# Side-chain chemistry at a minibinder interface with a Rap1a domain

The site on the Rap1a immunity protein domain-containing protein from Pectobacterium posed a mixed chemical problem: its nonpolar helical surface lay between acidic and basic side chains, which are costly to bury without partners. Variants of an 86-residue minibinder were compared at this site, each against the running best. All structures and changes in binding were computed, and none was measured experimentally.

Target sequence: MKRLLLVGMLGLSFDTLATETVGNFSDGNDLNQWIKASKKIDQGIESNSDYLIHSRLVGYTTAIFDVGSNANLVCAQISNGVAVEQIVDIVGNYVEKHPEERSKSASRIAMDALIQAFPCKEK

Starting binder: QKFAGGFDPDKKDDPILKLIKYIGNNFGDDPIKKAFGALEIFLDFYDEGDDKLANAALIDFIETANKLLETTDDEELKKLIKEVLS

Co-folded model of the target and the binder:
Amino acid sequence: MKRLLLVGMLGLSFDTLATETVGNFSDGNDLNQWIKASKKIDQGIESNSDYLIHSRLVGYTTAIFDVGSNANLVCAQISNGVAVEQIVDIVGNYVEKHPEERSKSASRIAMDALIQAFPCKEK
Amino acid sequence: QKFAGGFDPDKKDDPILKLIKYIGNNFGDDPIKKAFGALEIFLDFYDEGDDKLANAALIDFIETANKLLETTDDEELKKLIKEVLS
């Protein structure tokens, strides 16, 4: 019988899906690291892995935006694709301004950032 | 508003957990990556007890999953999605 755990102790993948309990996959520390990778790209000092990390940040923040919009908590004037870069910047600035929130899940931090930036005013 | 399938995070063969593992193990830069993000977000808000945002994340996943059922040739992915939706 193969005794390898599915995520495996050897292949324990903190960068794959959590397999222990329902809990945070990423927190404010991880989000901050993703933001740093994006800034290295802007500064021209990036490694190849920084592009992958930046791509993860973009996908993550876009997914949070969609969830918040579906929940009627994030209300934005989306006219074209330009909003993606703004969303990433908004989340990045929020994380930098709120180091006290680092232990919160990345989902909570990014959602709070987008709700603050794009509050819904309709009833 | 009811969670689809009565998600049980302590059950290792829970359909949502099986799907998350399959997507993580088998897909990289695919459009499926967004579906994976929505399930990750669902787990985060479920753990917080924020039912509104957990349900919103699950609904976003369902919309993406229905598109995947129509466009993917991966029969194991289809099977796992259908288990979650049932």
């Amino acid at each position: 019988m193969k005794r390898l755990l599915l995520v495996g102790m050897l292949g324990l993948s903190f960068d794959t899906l959590a397999t222990e309990t329902v809990g945070n996959f990423s927190d404010g520390n991880d989000l901050n690291q993703w933001i740093k990778a994006s800034k290295k790209i802007d500064q021209g000092i990036e490694s190849n892995s920084d592009y992958l990390i930046h791509s993860r940040l973009v996908g993550y923040t876009t997914a949070i935006f969609d969830v918040g919009s579906n929940a009627n908590l994030v209300c934005a004037q989306i006219s074209n694709g330009v909003a993606v870069e703004q969303i990433v910047d908004i989340v990045g600035n929020y994380v930098e301004k709120h180091p006290e929130e680092r232990s919160k899940s990345a989902s909570r931090i990014a959602m709070d950032a987008l709700i603050q930036a794009f509050p819904c005013k309709e009833k | 508003q009811k969670f689809a399938g009565g998600f049980d995070p302590d059950k290792k063969d829970d359909p949502i957990l099986k799907l998350i593992k399959y997507i993580g193990n088998n897909f990289g830069d695919d459009p499926i990556k967004k579906a994976f993000g929505a399930l990750e977000i669902f787990l985060d808000f479920y753990d917080e007890g924020d039912d509104k945002l957990a349900n919103a994340a699950l609904i976003d996943f369902i919309e993406t999953a229905n598109k995947l059922l129509e466009t993917t040739d991966d029969e194991e992915l289809k099977k796992l999605i259908k288990e979650v939706l049932s």

## Helix 2 and its neighbours

The first step, D30E, lengthened a binder aspartate in helix 2 that had no stable target contact. The calculation was indifferent, and the starting design was retained. The variant could not be placed reliably, so its contacts were unknown.

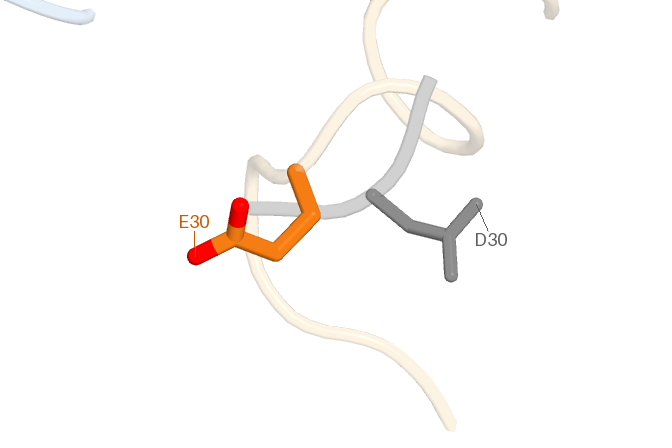
D30E is overlaid on the earlier pose, with the old side chain gray and the new one orange; target residues, where drawn in close-ups, are blue. Each close-up shows one of several predicted models, with close polar atoms joined by dashes; the text counts only contacts that most of the models share.

I41L, A57V and E63V came together. Binder Ile41 had rested against the target's Tyr60, Ala63, Ile64 and Val67, while binder Ala57 met target Val67 and binder Glu63 grazed target Asn70. The combination was disfavored and gave no dependable pose. Reshaped side chains may have fitted the nonpolar surface poorly, although no single mutation could be blamed.

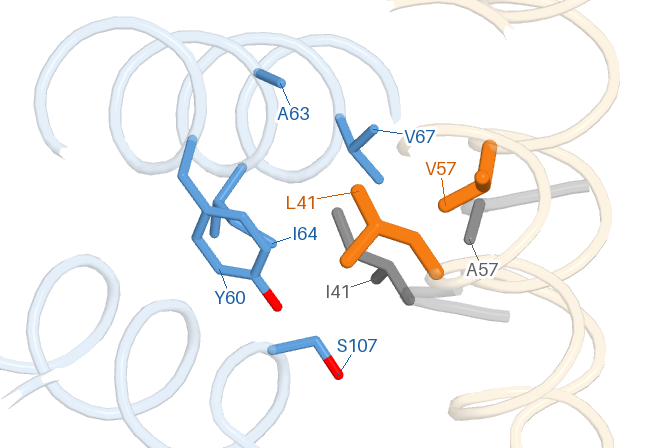
I41L and A57V are shown with target Tyr60, Ala63, Ile64 and Val67.

The next step combined E40R, D44E and D50N. Binder Glu40 had touched target Phe25 and paired with Arg56; binder Asp44 lay against target Ser105 and hydrogen-bonded to Ser107; binder Asp50 formed a salt bridge with target Arg108. The calculation disfavored the set. No reliable geometry emerged, but removing acidic partners from the arginines was a plausible cost.

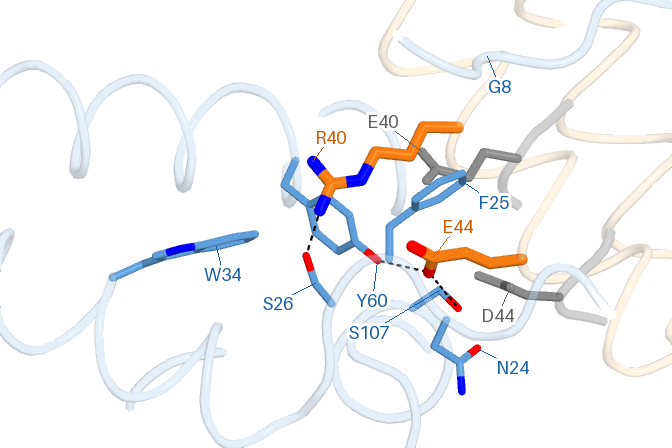
D44E and E40R appear near target Phe25, Ser26, Tyr60 and Ser107.

L43Q put an amide in place of the binder leucine lying against target Phe25. The ranking hardly moved. Glutamine reached the same ring in a shifted pose, suggesting that this contact tolerated a neutral polar group.

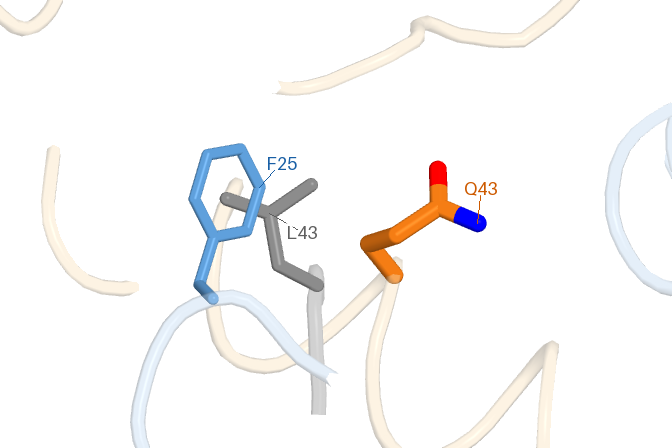
L43Q is shown beside target Phe25, with the old binder overlaid on the new pose.

D44K reversed the charge of the binder residue facing target Ser105 and Ser107. This mutation was disfavored, and its placement was uncertain. Lysine cannot accept a hydrogen bond as a carboxylate does, which probably made it a poor partner for the serines.

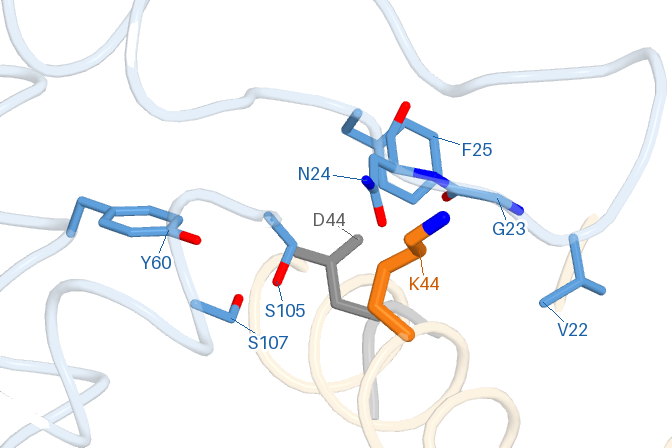
D44K is overlaid on the earlier pose near target Phe25, Tyr60, Ser105 and Ser107.

## The periphery and the helical face

D13K reversed a charge in binder helix 1, where the aspartate had no persistent target partner. The calculation favored it, making it the running best. The lysine also lacked a steady partner, but the pose shifted and binder Asp60 no longer sat close to target Asp66. Relief of that repulsion may have contributed.

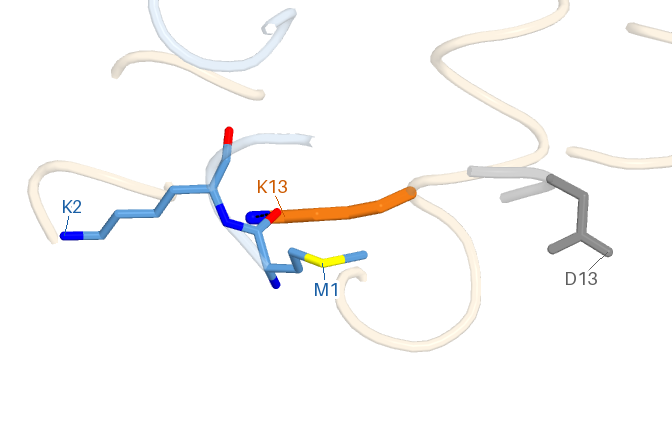
D13K appears with target Met1 and Lys2, with the old binder overlaid on the new pose.

On this background, D30E again replaced an aspartate without steady target contact. This time it was favored and carried forward. The pose moved, but the glutamate found no lasting partner, so the contacts did not explain the gain.

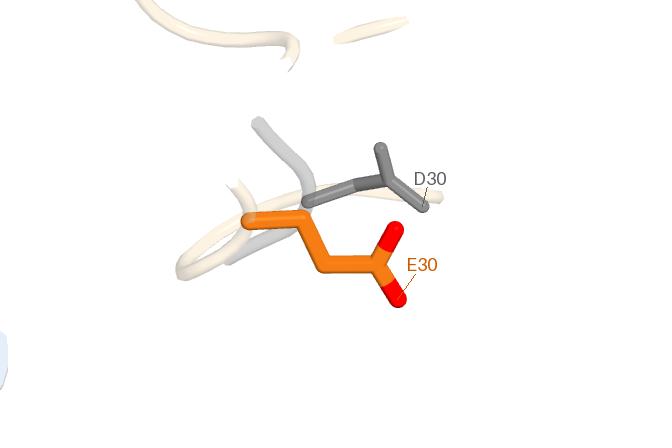
D30E is shown with no target residue close enough to draw.

L43K, E48M and A57G altered the helical face. Binder Leu43 had covered target Phe25, binder Glu48 had hydrogen-bonded to target Ser105 and paired with Arg108, and binder Ala57 had met target Val67. The calculation strongly disfavored this variant and could not settle on a pose. Lost polar partners, a charge beside the ring and a helix loosened by glycine were all possible causes.

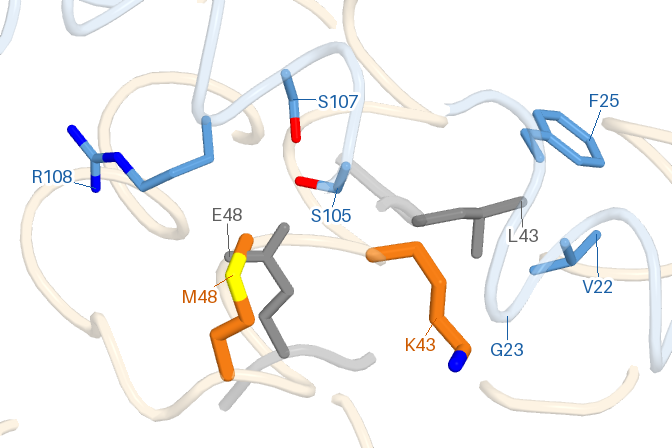
L43K and E48M are shown with target Phe25, Ser105, Ser107 and Arg108.

## Helix 3 and the loop before helix 2

I20L, G28F and D60Y followed. Binder Ile20 had contacted target Phe25, binder Gly28 had no regular partner, and binder Asp60 now hydrogen-bonded to target Asn70. The set was neither favored nor disfavored. The leucine kept its predecessor's contact, the phenylalanine found none, and the tyrosine lay across target Ala63, Asp66 and Val67, hydrogen-bonding to Asp66. Losses in the shifted pose, including the salt bridge from binder Lys34 to target Asp66, may have offset these gains.

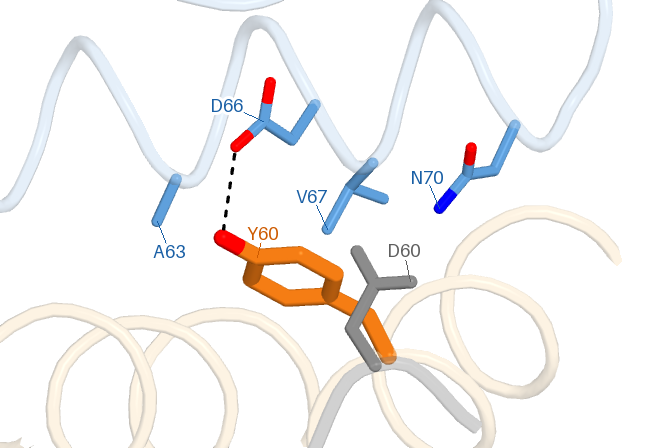
D60Y appears with target Ala63, Asp66, Val67 and Asn70.

D60I alone exchanged the same aspartate, and its hydrogen bond to target Asn70, for a branched hydrocarbon. Favored by the calculation, it became the running best. Isoleucine settled against target Asp66 and Val67, while the adjusted pose brought binder Lys34 onto target Ala63 and binder Ile41 onto target Tyr60. A compact, uncharged group apparently suited this partly acidic, partly nonpolar patch.

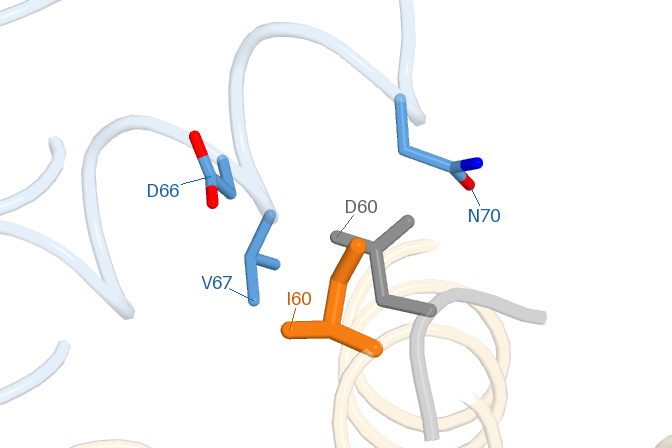
D60I is shown with target Asp66, Val67 and Asn70.

G28K added a side chain to a binder loop residue that had only brushed target Ser55. The result was disfavored. Lysine made no steady contact, and packing was lost between binder Lys34 and target Ala63 and between binder Asp44 and target Ser105. Since phenylalanine had been tolerated here among other mutations, a strict need for glycine seemed unlikely.

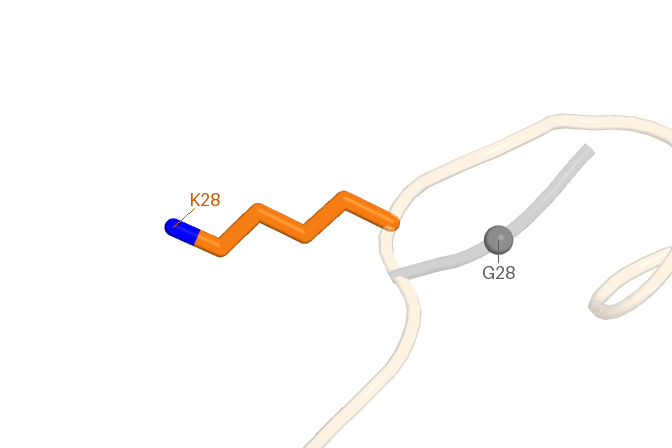
G28K is shown with the old binder overlaid on the new pose.

## Around the target's Phe25 and Ser107

F36Q, D44E and D47A all fell in helix 2. Binder Phe36 had skimmed target Arg56, binder Asp44 had engaged target Ser105 and Ser107, and binder Asp47 had lightly touched the target's amino terminus. The calculation strongly favored the combination, and all three were carried forward.

In the new pose, binder Glu44 lay against target Phe25 and Ser107 and hydrogen-bonded to Tyr60 and to Ser107, including its backbone. Binder Ala47 also met target Phe25, while the glutamine remained marginal. Binder Phe45 gained target Ile64, although helix 3 lost contacts with target Ala71 and Met111. Glutamate's longer reach offered an attractive explanation, but D44E was never isolated and had earlier belonged to a disfavored set.

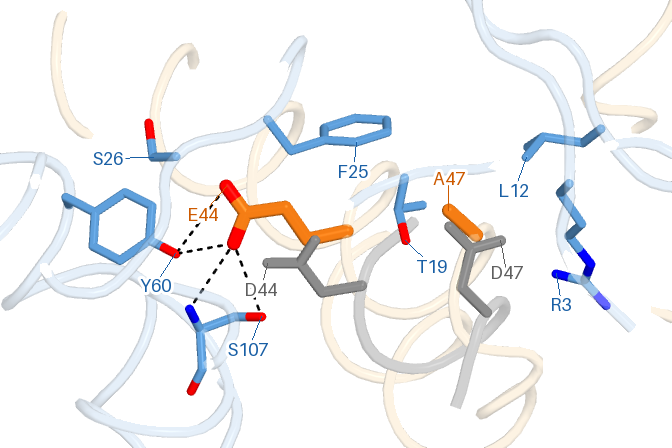
D44E and D47A appear with target Phe25, Ser26, Tyr60 and Ser107.

K13R replaced a binder lysine that had no consistent target contact. The calculation showed no preference. Arginine only grazed target Val22, as might be expected of a conservative change at the periphery.

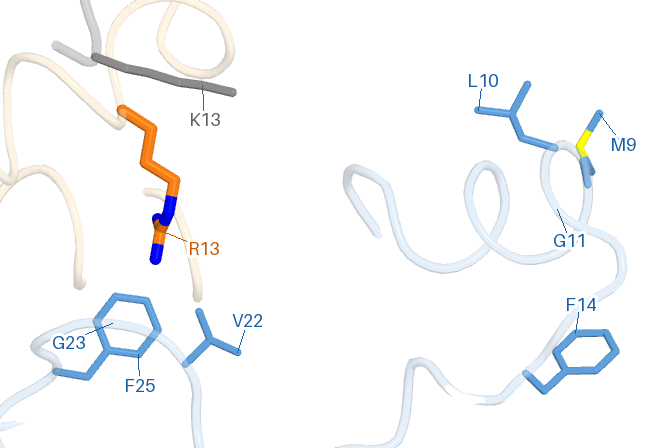
K13R is shown near target Val22, Gly23 and Phe25.

E48D shortened the binder acid that linked target Ser105 and Arg108. The variant ranked level with the running best. Aspartate kept the hydrogen bond to the serine but lost the salt bridge, which therefore seemed dispensable, perhaps because binder Asp50 also paired with that arginine.

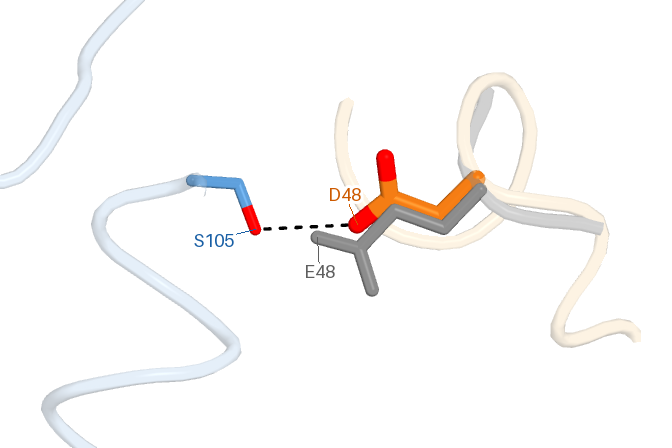
E48D appears beside target Ser105, with the old binder overlaid on the new pose.

Q36E, A47E and D51E placed glutamates where binder Gln36 had brushed target Arg56, binder Ala47 had met target Phe25, and binder Asp51 had no stable partner. No preference emerged. The contacts stayed essentially the same, suggesting that the added charges could remain solvated.

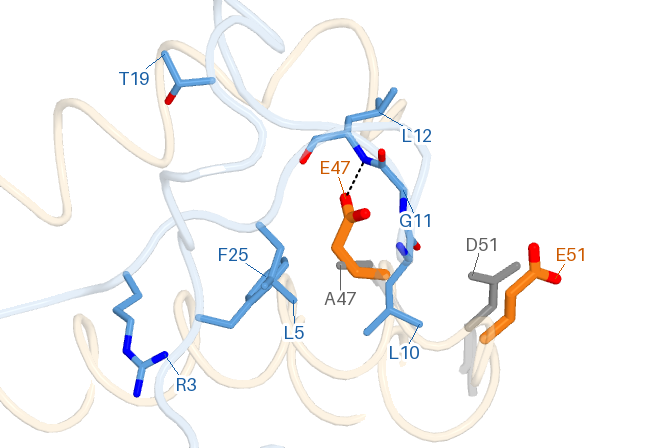
A47E and D51E are shown with target Arg3, Leu12, Thr19 and Phe25.

## Helix 3 and the surface around the target's Arg108

A56V enlarged the binder alanine resting on target Asn70. The calculation rated the two designs about equally. Valine additionally reached target Val67, and the shifted binder picked up target Leu6, but binder Ala57 left target Val67 and binder Glu30 lost a contact it had acquired with target Val58. Packing seemed merely to have been redistributed.

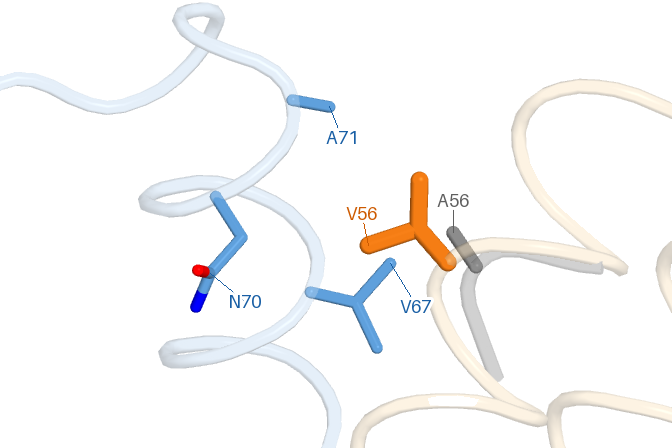
A56V appears with target Val67, Asn70 and Ala71.

L17P, D50L and I59Q were introduced together. Binder Leu17 had no steady target contact, binder Asp50 had paired with target Arg108, and binder Ile59 had just reached target Asn70. This step was strongly disfavored. The new leucine scarcely met the arginine, as binder Phe45 also lost its packing there, and neither proline nor glutamine held a target contact. The missing salt bridge or a proline-distorted helix 1 could have been responsible.

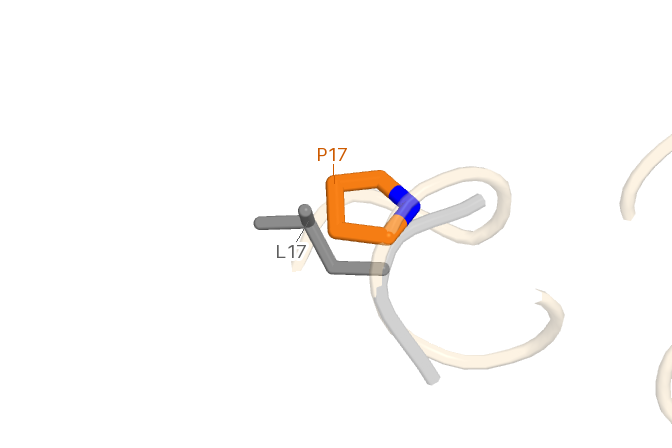
L17P is shown with the old binder overlaid on the new pose.

F45R, L53Q and A56G changed residues in helices 2 and 3. Binder Phe45 had nestled among target Ile64, Ser107, Arg108 and Met111, binder Leu53 against target Leu73, and binder Ala56 against target Asn70. The calculation disfavored them heavily and yielded no trustworthy pose. Together they probably removed nonpolar packing while setting a positive charge beside the target's arginine.

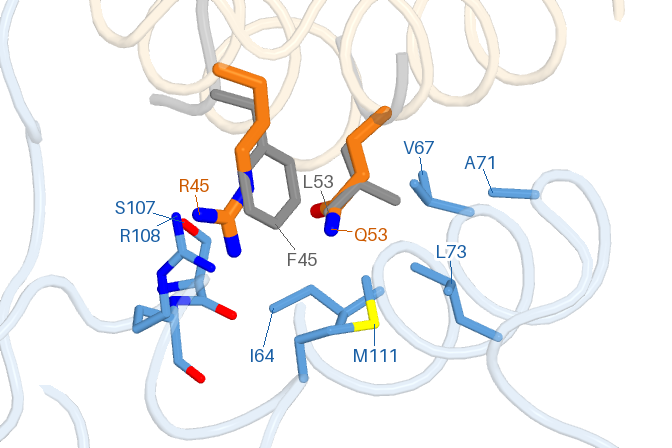
F45R and L53Q appear with target Ile64, Leu73, Arg108 and Met111.

## The interface as a whole

The overall best design carried D13K, D30E, F36Q, D44E, D47A and D60I. It was strongly favored over the start, and its interface was predicted with confidence.

Final binder: QKFAGGFDPDKKKDPILKLIKYIGNNFGDEPIKKAQGALEIFLEFYAEGDDKLANAALIIFIETANKLLETTDDEELKKLIKEVLS

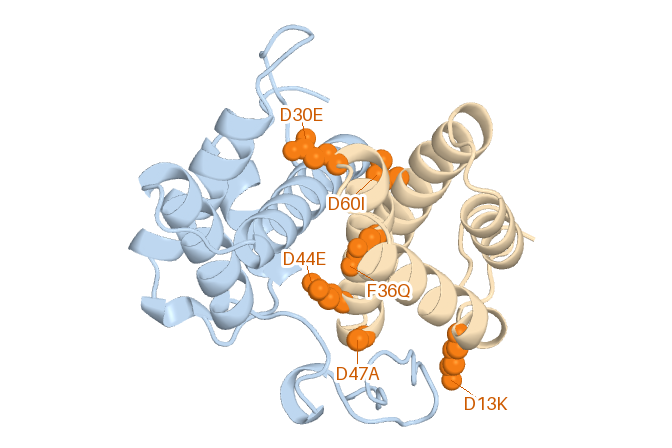
The final complex is shown with the target pale blue, the binder pale orange and the side chains that differ from the start as orange spheres.

The predictions favored a nonpolar centre, with binder Ile41 and Phe45 covering target Tyr60, Ala63, Ile64 and Met111, and binder Leu53, Ala57 and Ile60 extending the cover to target Leu73 and Val67. At binder position 60, isoleucine was preferred to aspartate in a direct comparison. The best design also used a carboxylate, binder Glu44, to join target Tyr60 and Ser107. Complementary charges ringed this centre, with binder Lys34 facing target Asp66, binder Glu40 facing target Arg56, and binder Glu48 and Asp50 facing target Arg108.

At the margins, the predictions favored a basic residue at binder position 13 and, on that background, glutamate at 30, while tolerating glutamine at 43, glutamate at 47, aspartate at 48 and valine at 56. They argued against lysine at 28 or 44 and, on the evidence of combined mutations only, against reshaping the nonpolar centre or making it polar, stripping acids from beside the target's arginines, or putting proline or glycine into the binder's helices.